Client: Which surface does this nanobody cover on its target, an Hpt domain protein from Comamonadaceae?

Target: MSQTPQPIYLSIERAMEFIGDANGVLSLLKTLQQTLSDDLPRLQELLDKGEVYAANRILHQLKGFTPVFCVDSLVELVVQVEGMSKHAEASELRTAYAQLSPQLEALRQEVLDHLSRHSAA

Starting nanobody: ELQLVESGGGLVQAGGSLTVSCAASGFTGDFPMTGWSRQAPGKERELVAAIISFLPPVYADTVKGRFTISRDNAKNTLYLQMNSLKPEDTAMYYCAKHRYRGGKRYSYWGQGTQVTVSG

In silico complex, binder last:
Amino acid sequence: MSQTPQPIYLSIERAMEFIGDANGVLSLLKTLQQTLSDDLPRLQELLDKGEVYAANRILHQLKGFTPVFCVDSLVELVVQVEGMSKHAEASELRTAYAQLSPQLEALRQEVLDHLSRHSAA
Amino acid sequence: ELQLVESGGGLVQAGGSLTVSCAASGFTGDFPMTGWSRQAPGKERELVAAIISFLPPVYADTVKGRFTISRDNAKNTLYLQMNSLKPEDTAMYYCAKHRYRGGKRYSYWGQGTQVTVSG
């Protein structure tokens, strides 16, 4: 009998502390899954093009929701990169985002895995 | 210093409607979650509705389809529109802002506004 690995970046416990309703958490995770699936490729594309202002807008959204759903280490890195995006040149921002990107992709997969285990309709 | 002030409560007949408001003043900072909770006599406080960043609002099952949370960022004001009110909705309604720092949740509450549903 095997168990799915515990998530590294997603914190259901924290989400429950904020929201207090399991169905509410699942509903928001469905939205979050779609948002990450749309926005992470777009964020990478914007950074590749040097579109720092547009990239900042996506990073700002990540900064807004990650404190509710994510462990502190990811939240802190999102805040750091979002802060840089207000002032840094594109190459500096791309370098900083390269450290954040794998964690956001892992988060996206953890959300997807959680939803697949709790796909009650 | 963050201050939250609720208003708009009152006595309303069952089936009626009411809007409560929460004005925020002082340093508002960055609070990922803001919302409404309520506490009826002898019961624990419960979440009614919340907004988290850009995500769709979340509602308690007991109020879905009847209550609508919204905010006006220009006025730093949070609203709760309550329709089809029932006697069971009678409670003190509190607005709150929440943030998470250093592994701890910090919550800031208003004084509350009373909603009483008769009939």

Consultant: It covers a mostly helical face, where the target's Phe18, Ile19, Leu28, Phe65, Pro67, Val68 and Phe69 form a nonpolar patch bordered by charged residues such as Glu17 and Asp72. Numbering is sequential along each chain, without an antibody scheme. All structures and binding effects here are computed, and none is measured.

Client: What does changing the binder's serine 53 to threonine do?

Consultant: Ser53, in CDR2, rests against the target's Gly64 and Phe65. The change is a predicted loss, with no reliable pose. Threonine's branch next to the backbone may fit poorly here.

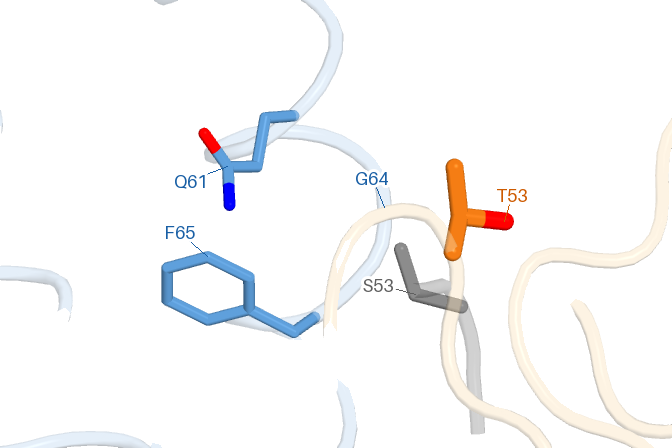
Serine 53 to threonine, with the old side chain gray, the new one orange, and target Gln61, Gly64 and Phe65 blue. In every panel, a dashed line is a polar contact in that particular model; the discussion ignores those that don't recur across predictions.

Client: What about valine 58 to aspartate, tyrosine 100 to arginine and glycine 103 to phenylalanine together?

Consultant: Val58 in CDR2 touches target Ile19, Gly24 and Leu28. In CDR3, Tyr100 lies against target Arg14 and Phe18, and the Gly103 backbone hydrogen-bonds to target Asp72. This variant is predicted to bind worse, and its placement is uncertain. Aspartate may be costly beside nonpolar residues, but the round cannot single out one change.

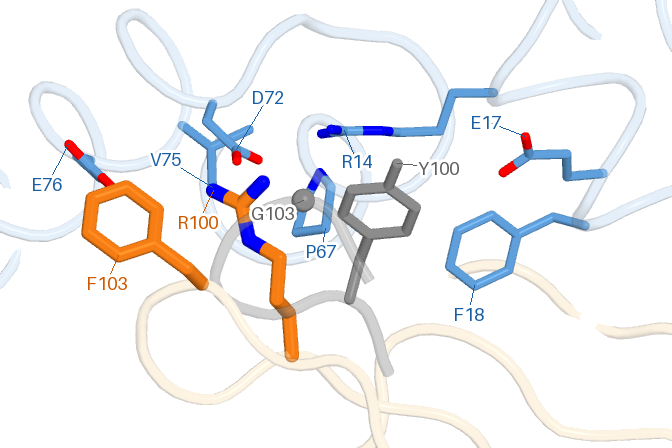
Tyrosine 100 to arginine and glycine 103 to phenylalanine, laid onto the earlier pose near target Arg14, Phe18 and Asp72.

Client: And proline 32 to arginine?

Consultant: Pro32, in CDR1, meets the target's Pro67. Predicted binding worsens, and no dependable pose emerges. A long, charged side chain probably suits this nonpolar spot badly.

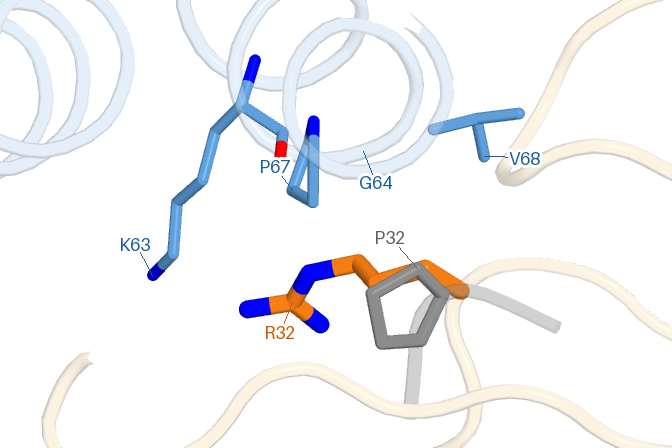
Proline 32 to arginine, beside target Lys63, Gly64, Pro67 and Val68.

Client: How does phenylalanine 54 to isoleucine fare?

Consultant: Phe54, in CDR2, contacts target Thr35, Gln61 and Phe65. The prediction is about level, so the starting design stays. Ile54 keeps only Gln61 of those partners, which suggests that the ring's contacts bring little net benefit.

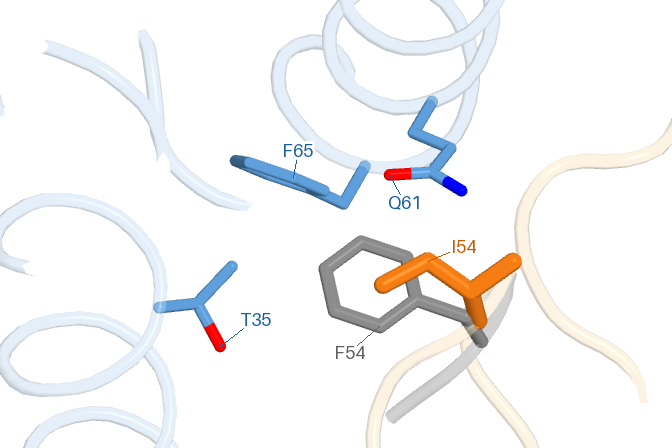
Phenylalanine 54 to isoleucine, with target Thr35, Gln61 and Phe65.

Client: Next door, what about leucine 55 to tryptophan?

Consultant: Leu55 sits against target Leu28, Thr31 and Phe69. Predicted binding hardly moves. Trp55 reaches target Thr31, Leu32, Phe65 and Phe69, but the binder shifts, and its Asp30 loses a salt bridge to target Lys63. The new and lost contacts may cancel.

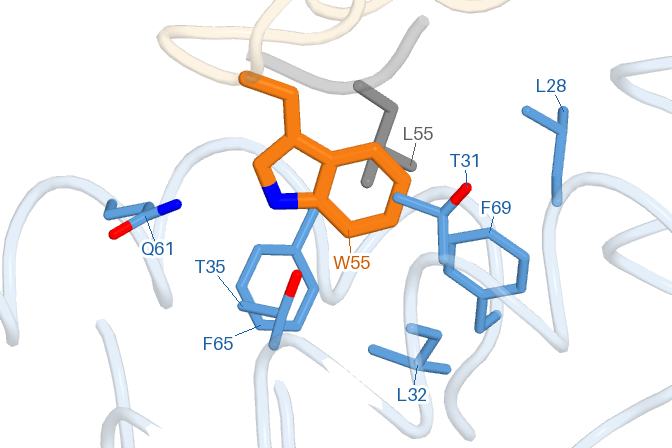
Leucine 55 to tryptophan, among target Leu28, Thr31, Leu32, Phe65 and Phe69.

Client: What if the change is serine 53 to alanine?

Consultant: The serine touches target Gly64 and Phe65, and replacing it is predicted to make little difference. Ala53 still meets Gly64, so the hydroxyl appears dispensable.

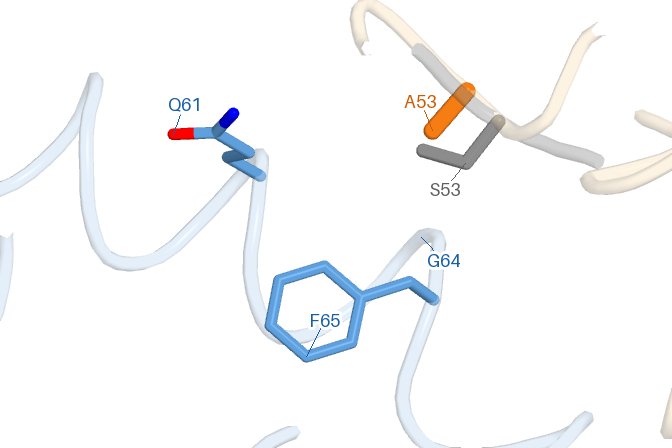
Serine 53 to alanine, near target Gln61, Gly64 and Phe65.

Client: And tyrosine 100 to glutamate?

Consultant: Tyr100 leans on target Arg14 and Phe18. The result is a predicted loss without a trustworthy pose. Giving up the ring may cost packing, and the target's Glu17 and Asp72 could repel the added negative charge.

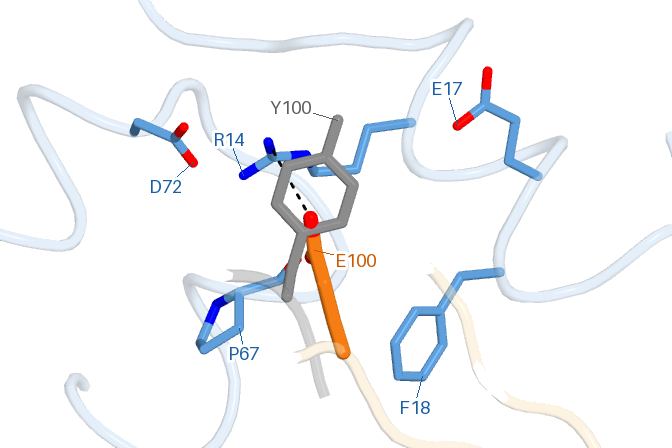
Tyrosine 100 to glutamate, with target Arg14, Glu17, Phe18, Pro67 and Asp72.

Client: What does glycine 103 to leucine do?

Consultant: Gly103 bonds to target Asp72 through its backbone. The leucine variant is predicted to bind worse and cannot be placed with confidence. A greasy side chain may be a poor match for this acidic edge.

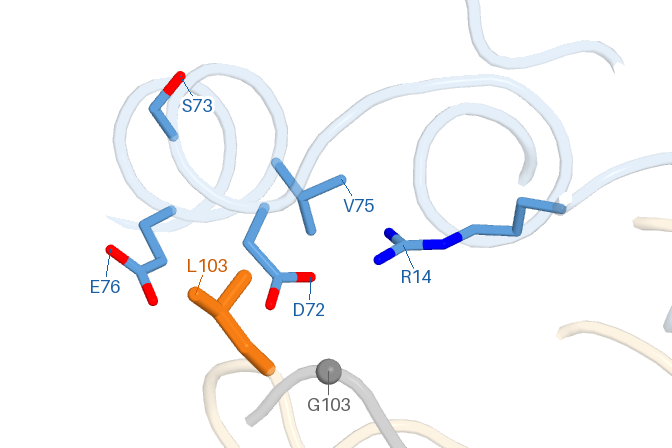
Glycine 103 to leucine, laid onto the earlier pose near target Asp72, Val75 and Glu76.

Client: How about phenylalanine 54 to glycine?

Consultant: The ring lies against target Thr35, Gln61 and Phe65. Removing it gives a large predicted gain, making this the best design so far. Gly54 only grazes those residues, but the binder settles differently. Its Met33 reaches target Ile19, and framework Leu47 meets target Gly24 and forms a backbone hydrogen bond to Asp21. Some contacts go, including binder Asp30's salt bridge. Less bulk or a more flexible backbone may allow a better overall fit.

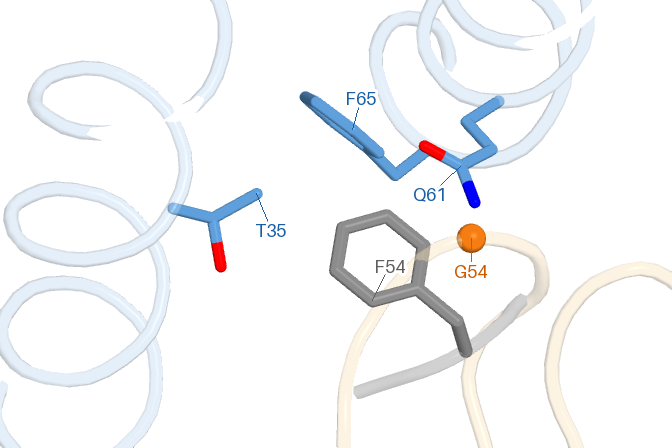
Phenylalanine 54 to glycine, with target Thr35, Gln61 and Phe65.

Client: With Gly54 carried forward, what about tyrosine 59 to phenylalanine?

Consultant: Tyr59, in CDR2, just brushes target Ser27. The prediction is essentially unchanged. Phe59 is equally peripheral, so the hydroxyl probably adds little.

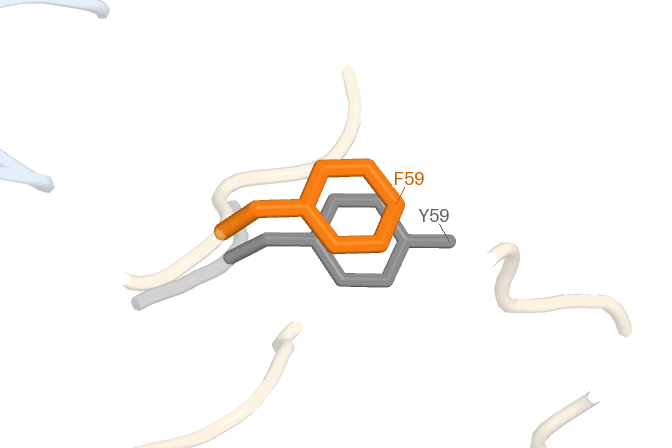
Tyrosine 59 to phenylalanine, with no target residue close enough to draw.

Client: And serine 107 to lysine?

Consultant: Ser107, in CDR3, has no consistent partner on the target. This variant is predicted to bind about as well. Lys107 hydrogen-bonds to the backbone of target Glu17, but competition with water may leave such a bond worth little.

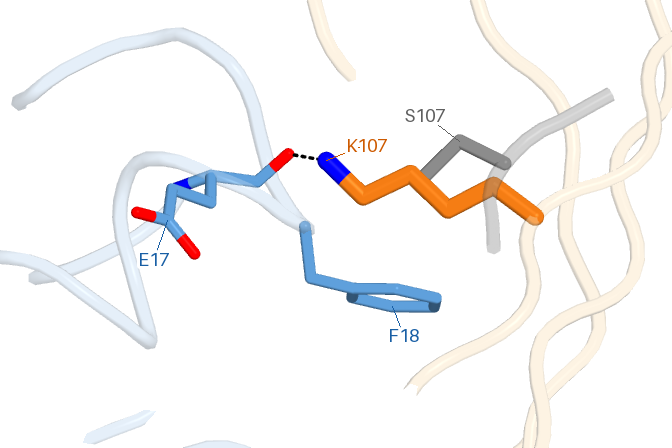
Serine 107 to lysine, near target Glu17 and Phe18.

Client: What happens with isoleucine 52 to arginine?

Consultant: Ile52, in CDR2, now rests on target Leu28 and Phe65. The predicted loss is large, and no reliable pose remains. The likely cause is a bulky, charged group forced into the nonpolar centre.

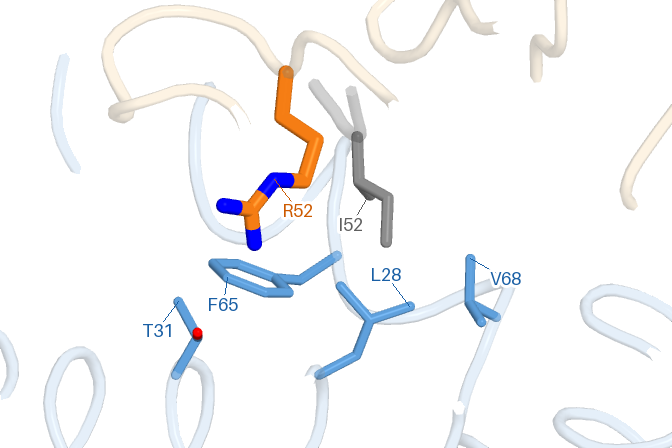
Isoleucine 52 to arginine, among target Leu28, Thr31, Phe65 and Val68.

Client: And arginine 105 to tyrosine?

Consultant: Arg105, in CDR3, touches target Arg14, Glu17 and Phe18, forming a salt bridge with Glu17 while sitting near Arg14's like charge. Predicted binding holds steady. Tyr105 lies against Arg14 and Phe18 and hydrogen-bonds to Arg14 and the backbone of target Pro67. These bonds and the relief of repulsion may offset the lost bridge.

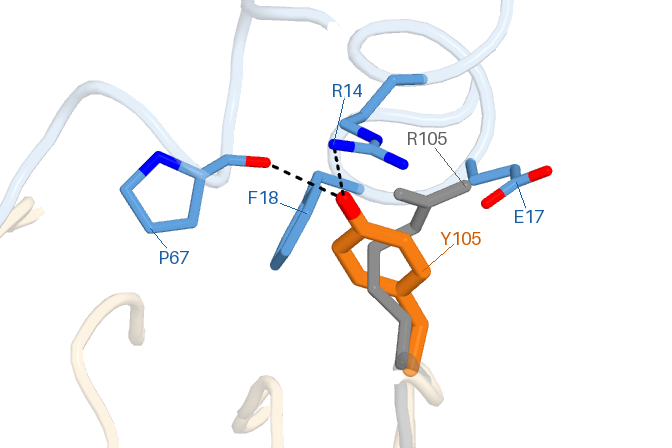
Arginine 105 to tyrosine, with target Arg14, Glu17, Phe18 and Pro67.

Client: What about glycine 54 to glutamine?

Consultant: Gly54 scarcely reaches target Thr35, Gln61 and Phe65. With glutamine, the design is predicted to bind far worse. Gln54 merely skims Gln61, while binder Met33 loses target Ile19 and binder Ser53 loses its backbone hydrogen bond to Phe65. As with phenylalanine and isoleucine, a side chain here seems to hinder the fit that glycine allows.

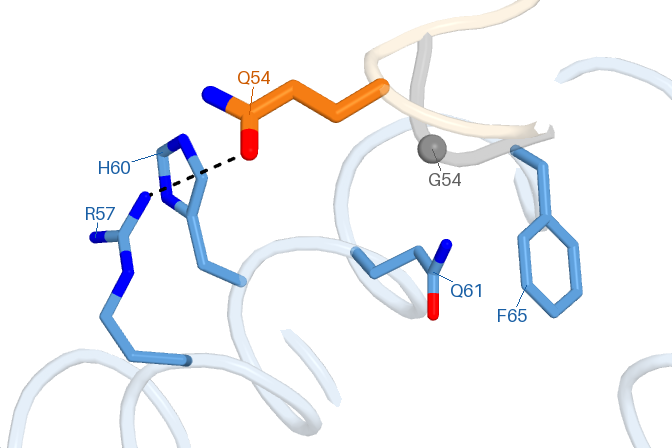
Glycine 54 to glutamine, near target Arg57, His60, Gln61 and Phe65.

Client: How does serine 53 to methionine compare with the best design so far?

Consultant: Ser53 touches target Gly64 and shares that backbone bond with Phe65. The two designs are predicted to bind similarly. Met53 keeps only the Gly64 contact. Since a longer chain is tolerated, threonine's trouble may be its branching, although that round has Phe54 beside it.

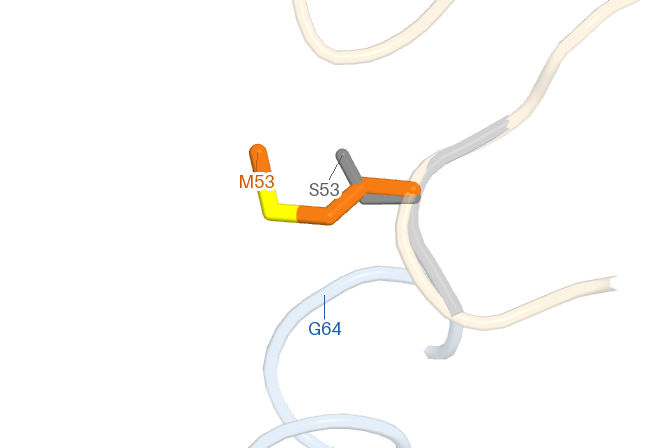
Serine 53 to methionine, beside target Gly64.

Client: What about combining isoleucine 52 to methionine, tyrosine 100 to arginine and arginine 105 to lysine?

Consultant: Ile52 touches target Leu28 and Phe65, Tyr100 now meets target Pro67 and hydrogen-bonds to Asp72, and Arg105 contacts target Arg14, Glu17 and Phe18. The set is neutral in the predictions and is not kept. Met52 meets target Leu28, Val68 and Phe69. Arg100 forms a salt bridge with Glu17, touches Phe18 and bonds to Arg14's backbone, close to its positive charge. Lys105 lies along Glu17 and Phe18. The salt bridge in effect changes hands, though individual gains and losses could be hidden.

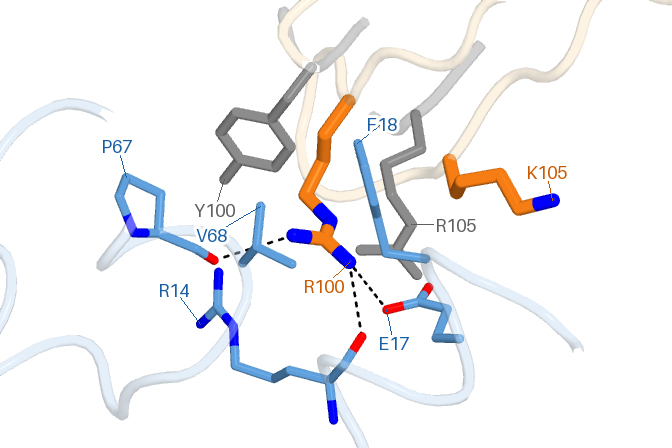
Tyrosine 100 to arginine and arginine 105 to lysine, with the old binder laid onto the new pose near target Arg14, Glu17 and Phe18.

Client: And glycine 103 to arginine?

Consultant: In the current pose, Gly103 makes only glancing contact with target Asp72. The change is a predicted gain and is carried forward. Arg103 lies against Asp72 and forms a salt bridge with it. Binder Tyr100 trades its Asp72 bond for contact with target Phe18, and binder Arg105 swaps its Glu17 salt bridge for a bond to that residue's backbone, escaping Arg14's charge. Positive charge plausibly suits this acidic edge better than leucine does, though the leucine variant also lacks Gly54.

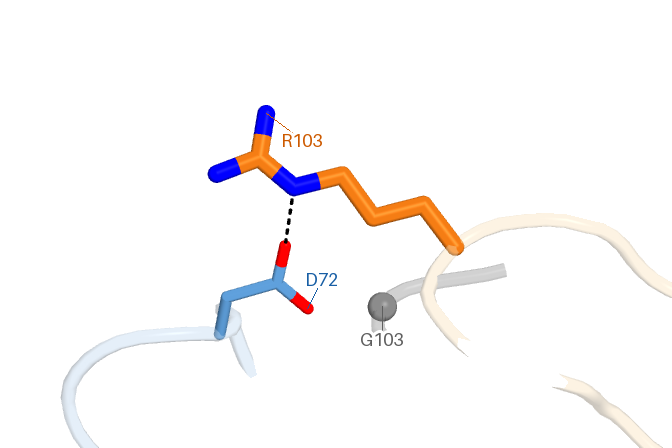
Glycine 103 to arginine, beside target Asp72.

Client: What do proline 32 to valine, isoleucine 52 to valine and valine 58 to serine do together?

Consultant: Pro32 now only brushes target Gly64, Ile52 touches target Phe65, and Val58 meets target Ser27, Leu28 and Thr31. The combination is predicted to bind better, and all three changes stay. Val32 reaches target Phe18, Pro67 and Val68, while Val52 fits against Leu28, Phe65 and Val68. Ser58 keeps Leu28 and hydrogen-bonds to Thr31. The binder's Met33 and Leu47 also close onto Leu28. Fuller coverage of the nonpolar patch may explain the result, but no single change can take the credit.

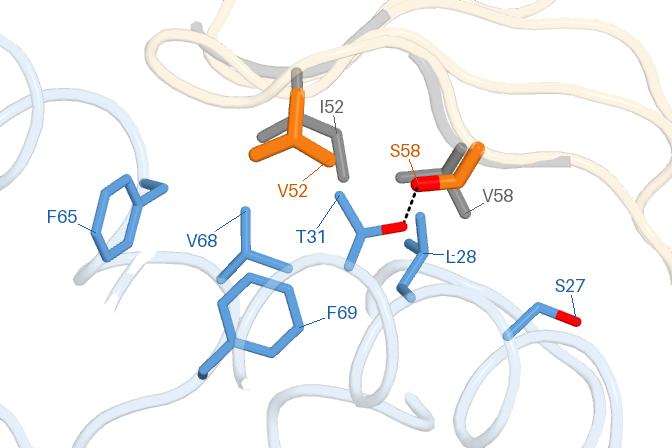
Valine 58 to serine and isoleucine 52 to valine, near target Leu28, Thr31, Phe65 and Val68.

Client: Which design comes out best overall?

Consultant: The one with Val32, Val52, Gly54, Ser58 and Arg103. It is predicted to bind far better than the start, and its interface is modelled with confidence.

Final nanobody: ELQLVESGGGLVQAGGSLTVSCAASGFTGDFVMTGWSRQAPGKERELVAAIVSGLPPSYADTVKGRFTISRDNAKNTLYLQMNSLKPEDTAMYYCAKHRYRGRKRYSYWGQGTQVTVSG

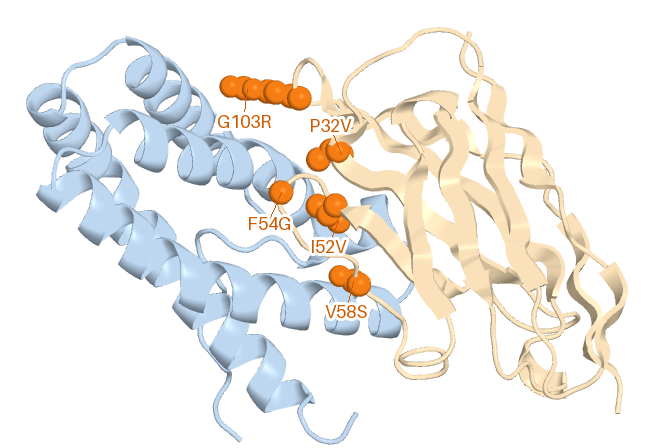
The whole final complex, with the target pale blue, the binder pale orange, and side chains that differ from the start as orange spheres.

Client: So what does this target want from a binder?

Consultant: The predictions favor nonpolar side chains over the central patch, supplied by binder Val32, Met33, Leu47, Val52 and Leu55. Most clearly, they favor glycine at 54, which seems to let the binder settle with Ser53's backbone bonded to target Phe65. A small hydroxyl side chain at 58 suits target Thr31, at least alongside Val32 and Val52.

In CDR3, His98, Tyr100 and Arg105 gather around target Phe18, with some freedom at 105. Positive charge is favored at 103, where the final model has arginine touching target Asp72 and forming a salt bridge with Glu76.

The predictions argue against arginine at binder positions 32 and 52 and against bulk at 54. In the starting design, at least, they also disfavor threonine at 53, glutamate at 100 and leucine at 103.